A binder for this sulfotransferase family protein, from an unclassified Synechococcus, has to fit a chemically uneven site. Much of it is loop, where exposed backbone lies among basic, acidic and aromatic side chains, so any polar group that gives up water on binding needs a suitable partner in return. All structures and binding effects described here are model predictions, and none is an experimental finding.

Target sequence: MATPSQRTCFVHMPKCGGTSVRLSLEKLLGKEHLHLDYGGVPGKGEVERHSHLLTYMKCPIQLESGCCVYGHFRPVKYLGDLGPSTQDIFVCTILREPIDRLISHYRYLLALDDPGNAMREALREHQDDFAWFAMQPRLRNIYSRHLFQVPLSRLNYVGIYEKMNDSWLAIANRIKSSSQAVPQLTRSNRTDERSSKPIP

Starting design, an 88-residue minibinder: LRERLRRMREEGRAQFLEEGAARFLAENPQHAELYEEFVEFLLEWARRRGYIDPDDPDAGDVFYDEEFREDFVERAFREFLRERAAGR

The two are predicted to dock like this:
Amino acid sequence: MATPSQRTCFVHMPKCGGTSVRLSLEKLLGKEHLHLDYGGVPGKGEVERHSHLLTYMKCPIQLESGCCVYGHFRPVKYLGDLGPSTQDIFVCTILREPIDRLISHYRYLLALDDPGNAMREALREHQDDFAWFAMQPRLRNIYSRHLFQVPLSRLNYVGIYEKMNDSWLAIANRIKSSSQAVPQLTRSNRTDERSSKPIP
Amino acid sequence: LRERLRRMREEGRAQFLEEGAARFLAENPQHAELYEEFVEFLLEWARRRGYIDPDDPDAGDVFYDEEFREDFVERAFREFLRERAAGR
């Protein structure tokens, strides 16, 4: 049985089924070929973080043969300036329909009991108005802001959260060794996010 | 409840907060040995404030934003130390 050779950069977008994907990747690749990266960008403040992103563009982290990096990281960390050494990396993500994602985020904020949350306080000051919430700059461009300098055309595959089984099969078939069967997407125990707390 | 939060960690659903705690303590090495105790505190602190439902498979994902996470972890650590001082 051949060891996997495909290098993979799999970006985890928040609230897009990340736990199910991670568990399934562990079954498909084993922990020895799965690197989890939730580290974000080093540095304090926007200027310092931007400087670190530019450094990644020049000196990206090298992925080993057959390894998948999975997590919430900026793709330039492994893709650099998209030079020749990165062209064989399979780059993928799974996205959720943007309005559904915003609604999920809104309901989560309504359930908070934290007076220190600035967005919750701002939402309260605006009468819990969803339209106002949906127009906030930090929330409108979350996917494109996260990709920083990596165009959508560089992504080899964009899965759809609403069709998660199909998305998983497409990705898994691309990264598995040729002799390997694709495991079923691991189901995690899920509760409705709306049922976690009553709305105040 | 402690067991459900421990399960959340074991299932990899606390990755953002674990990373936040690790980065915070890397910048504050005098407290490095407190990592595990702080992560346990941090998860409970987030749960009490409504950020985490241990039964939600993607509960920890709300901490994806680096600036928010850094701020949250710093606030939590100040309270963590305050509680340790009062309880020690």

Each step makes its changes in the current lead, the best design so far. A "position" always belongs to the binder.

The first step changes R to K at position 49 and Y to F at position 64. In silico, affinity improves over the starting design, and both changes are carried forward. In helix 3, binder K49 keeps the arginine's backbone hydrogen bond with target D113 and adds a salt bridge to D114. Loop residue F64, lacking the hydroxyl, stays against target H72 but trades P14 and I142 for Y38. The new charge pair is a plausible benefit, though either change could be responsible.

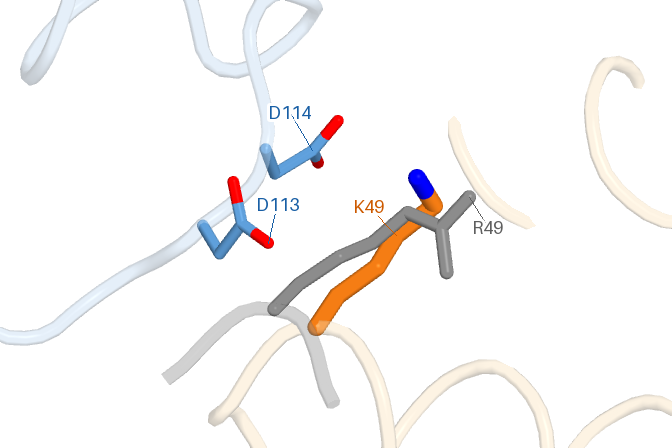
R to K at position 49 beside target D113 and D114, with the old side chain gray, the new one orange and target residues blue. These views use one predicted model apiece and draw its polar contacts as dashes; the description keeps to bonds found in a majority of the models.

Should the binder carry K to Q at position 49 and R to Y at position 75, its predicted affinity falls sharply. Both original side chains, the second on helix 4, form salt bridges with target D114, and neither replacement is charged. The variant cannot be placed reliably on the target, which suggests that this acidic spot needs a positive partner.

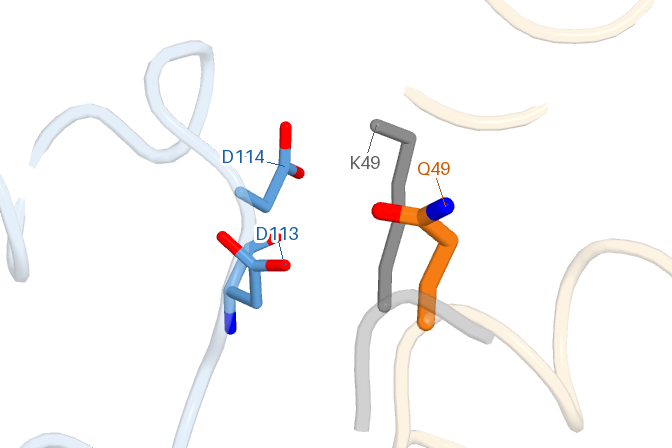
K to Q at position 49 near target D113 and D114, with the variant overlaid on the earlier pose.

With F to L at position 64 and R to P at position 75 included, the binder is expected to trail the current lead by a wide margin. Leucine still meets target H72 but no longer Y38. Proline gives up the bridge to target D114 and may distort helix 4. The binder shifts, and its K49 loses the backbone bond with target D113.

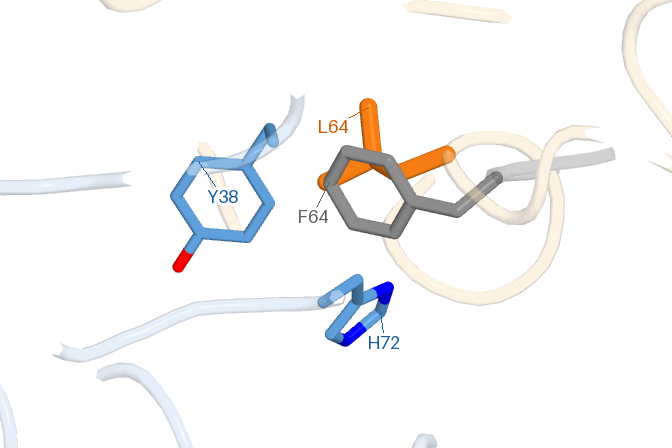
F to L at position 64, with target Y38 and H72.

If D to Y at position 55 and E to S at position 70 are introduced, the computed verdict is weaker binding. In helix 4, binder E70 lies against target K44, bonds to the G45 backbone and pairs with the target's R49; short, neutral serine keeps none of this. In the loop, position 55 exchanges a backbone hydrogen bond to target R190 for a glancing contact, and the pose moves. Removing two acids from basic surroundings is a likely cost.

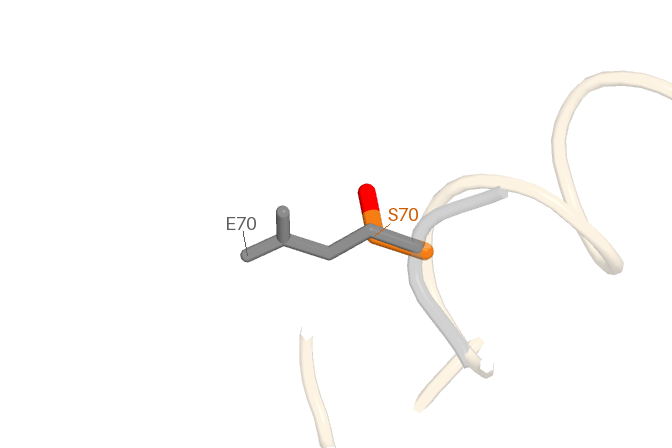
E to S at position 70, with the old binder overlaid on the new pose and no target residue close enough to draw.

With G to A at position 12, K to P at position 49 and D to W at position 58, modelled association deteriorates severely. No dependable pose emerges, so only the old contacts offer clues. Binder G12 merely grazes target Y38, but loop residue D58 hydrogen-bonds to target T19, a role that suits bulky tryptophan poorly. Proline at position 49 has neither a charge for target D114 nor an amide hydrogen for backbone bonding.

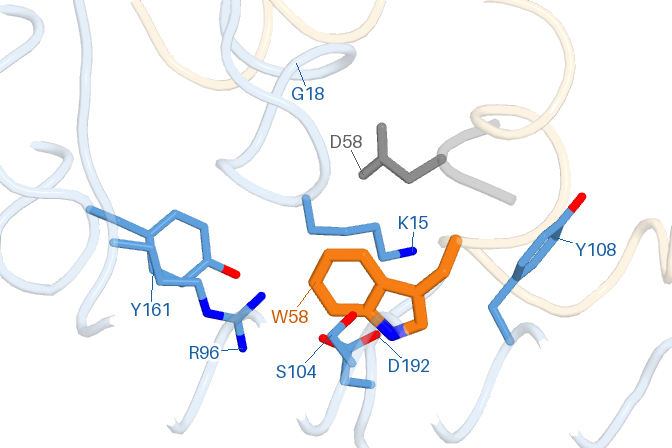
D to W at position 58, overlaid on the earlier pose, among target residues including K15, G18, S104 and Y108.

According to the prediction, E to Q at position 19, D to N at position 56 and R to E at position 69 make the binder better at holding the target. This variant becomes the current lead. Position 19, in helix 2, loosens its contact with target G39, and loop position 56 loses a salt bridge to R194. Position 69, in helix 4, swaps a bond to the target's G39 backbone for contact with A118. These local contacts do not explain the gain, but the binder also resettles, and the backbones of its D58 and A59 now bond to target K15.

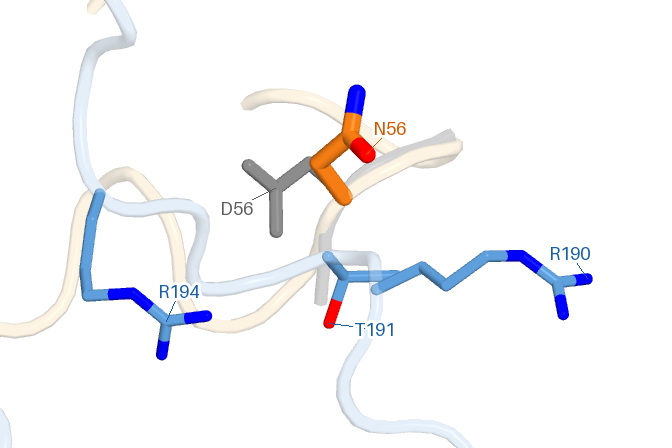
D to N at position 56, with target R190, T191 and R194.

The next step changes R to L at position 13 and F to E at position 68. Computed affinity rises above the current lead's, and both changes stay. In helix 2, position 13 gives up a hydrogen bond to target Y108 and rests against R22, where leucine avoids pairing like charges. In helix 4, a phenylalanine with no lasting partner becomes a glutamate bridging to target R138. Binder Q19 also gains bonds to the target backbone at L36 and Y38. Both changes appear to suit their basic neighbors, although their shares cannot be separated.

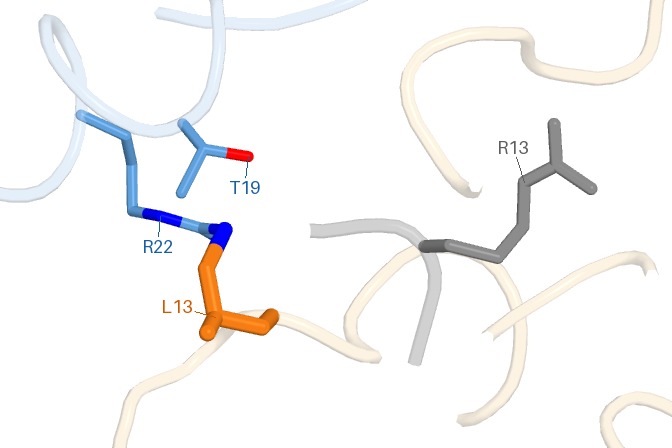
R to L at position 13, with target T19 and R22 and the old binder overlaid on the new pose.

Should the binder take F to V at position 16, Q to I at position 19 and V to W at position 62, its affinity is expected to fall. Valine, in helix 2, still touches target Y38. Isoleucine leans on target L36 but cannot make glutamine's hydrogen bonds. Loop residue V62 fits among target K15, H105 and Y108, whereas tryptophan keeps only Y108 in a shifted pose, perhaps because it is too large.

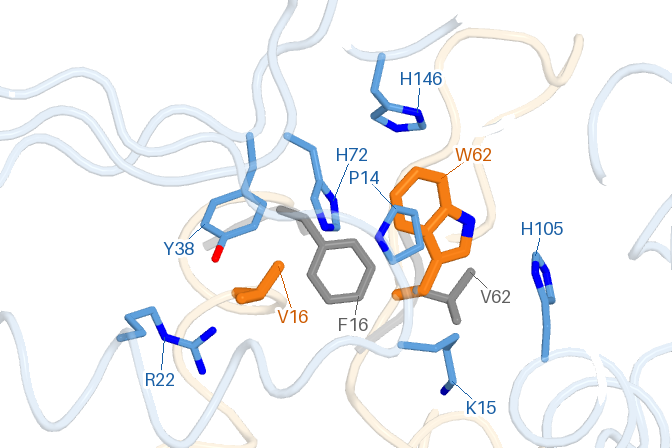
V to W at position 62 and F to V at position 16, with target residues including K15, Y38 and H105.

As long as L to I at position 13 and K to G at position 49 are present, the binder is predicted to underperform the current lead. Branched isoleucine loses leucine's contact with target R22. Glycine preserves the backbone bond with target D113, but the side-chain packing and the bridge to D114 disappear. The backbone bond alone may not be enough here.

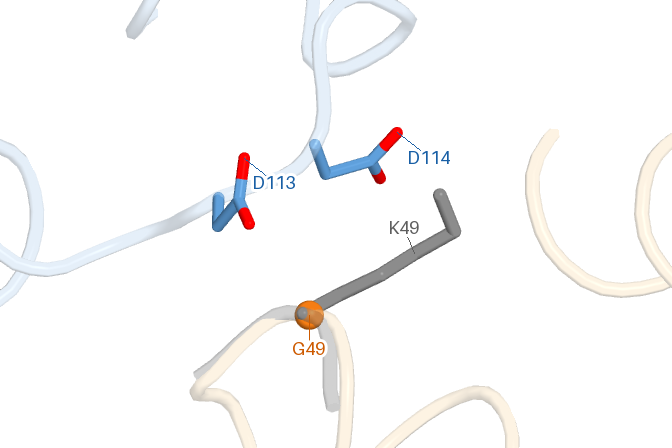
K to G at position 49, with target D113 and D114.

If Q to Y at position 19, K to R at position 49 and E to D at position 66 are introduced, the model's verdict is severe impairment. Tyrosine lies against target Y38 without glutamine's backbone-directed bonds, and arginine, as in the starting design, makes no bridge to target D114. In helix 4, aspartate keeps all of glutamate's contacts, including the bond to target V41 and the bridge to R74. The visible losses therefore point elsewhere, though a cost from shortening that acid cannot be excluded.

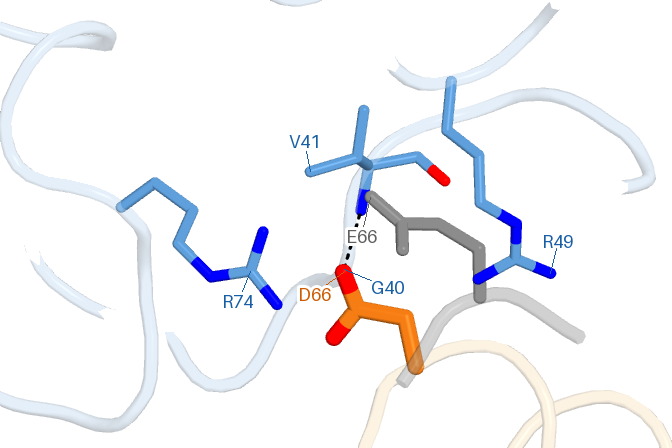
E to D at position 66, with the target's G40, V41, R49 and R74.

With Q to L at position 15, D to N at position 61 and F to W at position 72, association seems far weaker in the model. Loop residue D61 bonds to target H12 and the backbone of K15 and G18. Asparagine, similar in size but neutral, keeps only a backbone bond to target H72 as the binder shifts. Leucine, in helix 2, retains target L36 but loses Y38, while position 72 remains marginal. Backbone amides are good partners for a carboxylate, so the missing charge is a reasonable suspect.

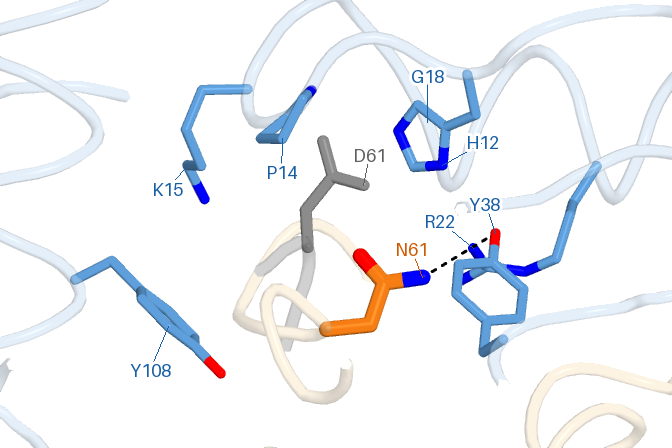
D to N at position 61, with target residues including H12, K15 and G18.

The prediction is that E to G at position 66 and E to Y at position 67 leave the binder much worse at holding the target. These neighbors in helix 4 form salt bridges with the target's R74 and R49, respectively. Glycine only brushes target V41, and tyrosine settles against K44. Both arginines lose a partner, and glycine may also loosen the helix.

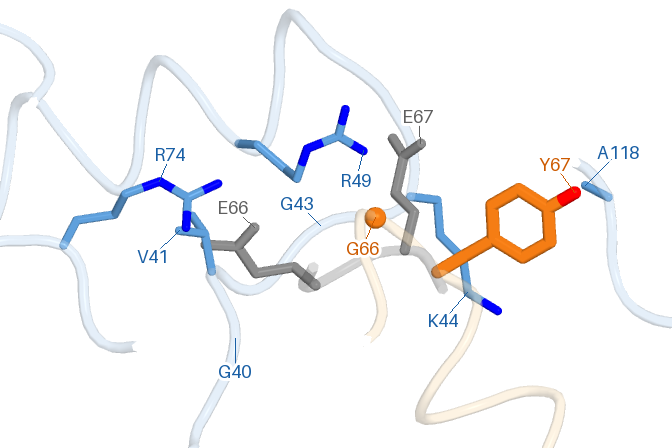
E to G at position 66 and E to Y at position 67, with target residues including V41, K44, R49 and R74.

Another step changes N to D at position 56 and V to P at position 62. In silico, affinity declines relative to the current lead. The restored aspartate touches target R190 without recovering its former salt bridge. Proline leaves valine's niche for target H12, Y38 and H72. Next door, binder D61 gains a salt bridge with target K15 but loses its backbone pairing with that residue and its bond to H12, suggesting that proline reshapes the loop unhelpfully.

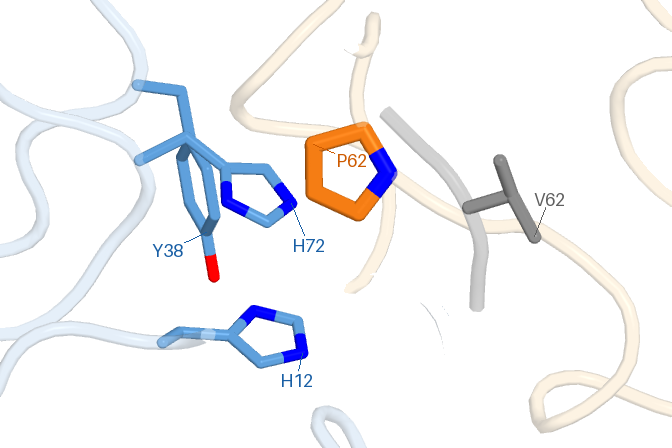
V to P at position 62, with target H12, Y38 and H72 and the old binder overlaid on the new pose.

Should the binder carry D to E at position 58 and E to L at position 67, its modelled affinity drops steeply. Binder D58 bonds to target T19 and S188 and, through its backbone, to K15. The longer glutamate instead finds the target backbone at T19 and S20, so equal charge does not preserve the arrangement. Leucine touches the target's R49 but cannot form a salt bridge. Either loss could matter.

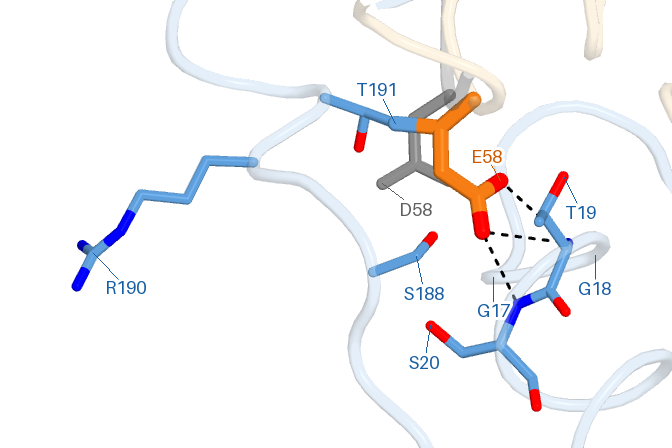
D to E at position 58, with target residues including T19, S20 and S188.

With K to R at position 49 and R to M at position 75 in place, the binder is predicted to fall far behind the current lead. No trustworthy pose is found. Methionine cannot replace the bridge to target D114, and arginine at position 49 has not supplied one in earlier designs. Those designs still found a pose, which casts suspicion on position 75 or the combination.

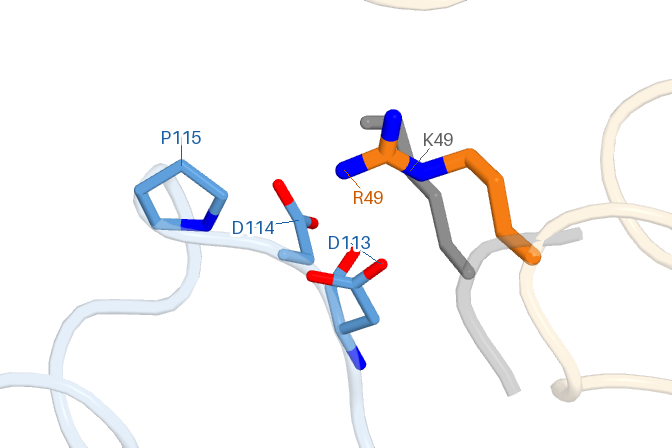
K to R at position 49, overlaid on the earlier pose, with target D113, D114 and P115.

If Q to W at position 15 and E to L at position 66 are introduced, the computed result is a large loss of binding. Tryptophan keeps both of glutamine's target partners, L36 and Y38. Leucine retains only G40, giving up the bond to target V41 and the bridge to R74. A hydrocarbon seems a poor substitute in this polar spot.

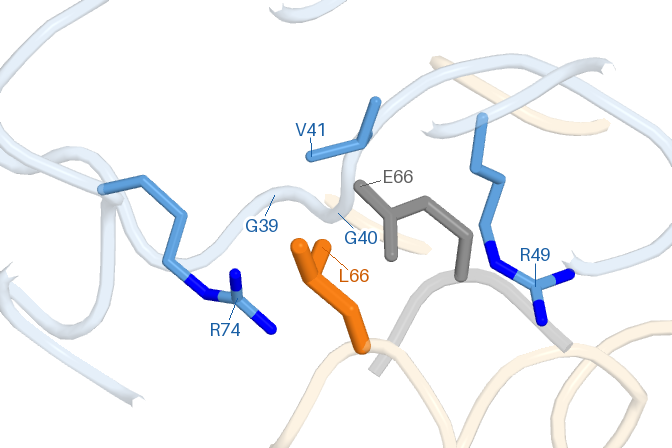
E to L at position 66, with the target's G39, G40, V41, R49 and R74.

With A to D at position 59 and D to F at position 61, predicted association deteriorates greatly. Loop position 59, previously just skimming target K15 and Y108, now bonds to H12. Phenylalanine loses the whole network of binder D61 and finds no stable contact, and the pose shifts. An acid two residues away apparently cannot take over that role.

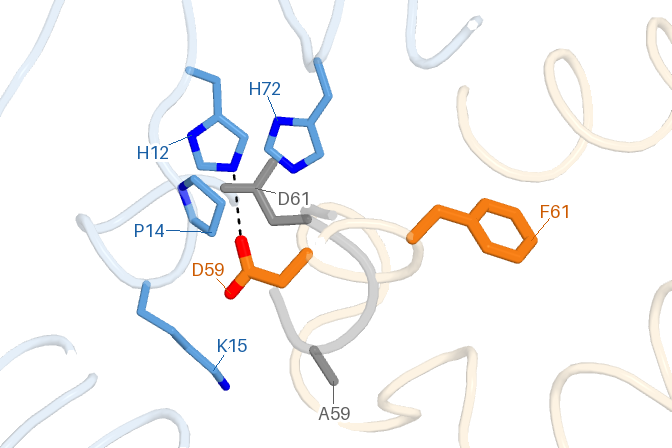
D to F at position 61 and A to D at position 59, with target H12, P14, K15 and H72 and the old binder overlaid on the new pose.

According to the model, K to E at position 49, Y to D at position 51 and E to Y at position 66 make the binder far worse at holding the target. Its placement becomes uncertain. Loop residue Y51 ordinarily lies against target L112 and bonds to D114 and N117. Acids at positions 49 and 51 probably repel the target's D113 and D114, while tyrosine at position 66 offers no charge to target R74.

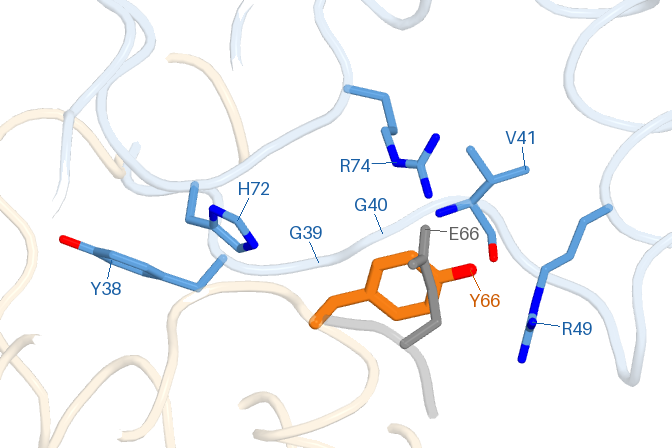
E to Y at position 66, overlaid on the earlier pose, with target residues including V41, R49 and R74.

The best design overall comes from the seventh step and carries K49, F64, Q19, N56, E69, L13 and E68. It is predicted to bind far better than the starting design, with a confidently modelled interface.

Final design: LRERLRRMREEGLAQFLEQGAARFLAENPQHAELYEEFVEFLLEWARRKGYIDPDNPDAGDVFFDEEEEEDFVERAFREFLRERAAGR

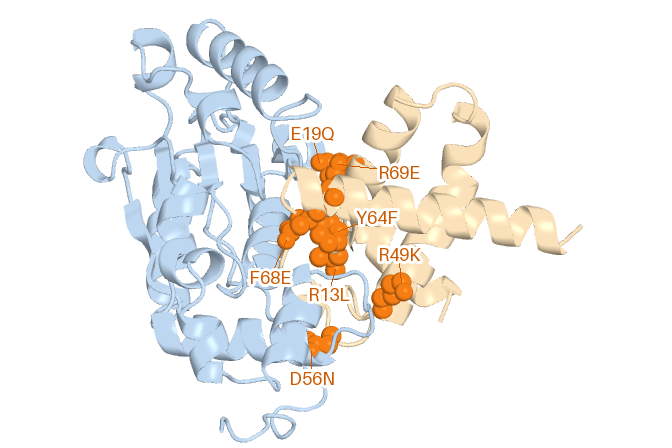
The final complex, with the target pale blue, the binder pale orange and side chains that differ from the start as orange spheres.

Because every step combines changes, the preferences of individual positions remain inferences. The predictions favor a binder that matches charge patch by patch. Toward the target's D113 and D114, it presents lysine at position 49, arginine at position 75 and a hydrogen-bonding tyrosine at position 51. Toward the target's R74, R49, R138 and K44, it presents glutamates at positions 66, 67, 68 and 70, respectively.

In the binder's loop, the favored residues are short acids at positions 58 and 61, bonding to the target from H12 to T19, a compact valine at position 62, and phenylalanines at positions 63 and 64 near target H72. Helix 2 adds leucine at position 13 against target R22, Q15 and F16 against target Y38, and a glutamine at position 19 that bonds to exposed backbone.

The predictions argue against neutralizing these charge pairs, placing acids opposite target D114, and putting bulky residues or proline at the closely fitted loop positions. Even conservative changes deserve caution, since the site appears to depend on the reach and direction of a side chain as well as its charge.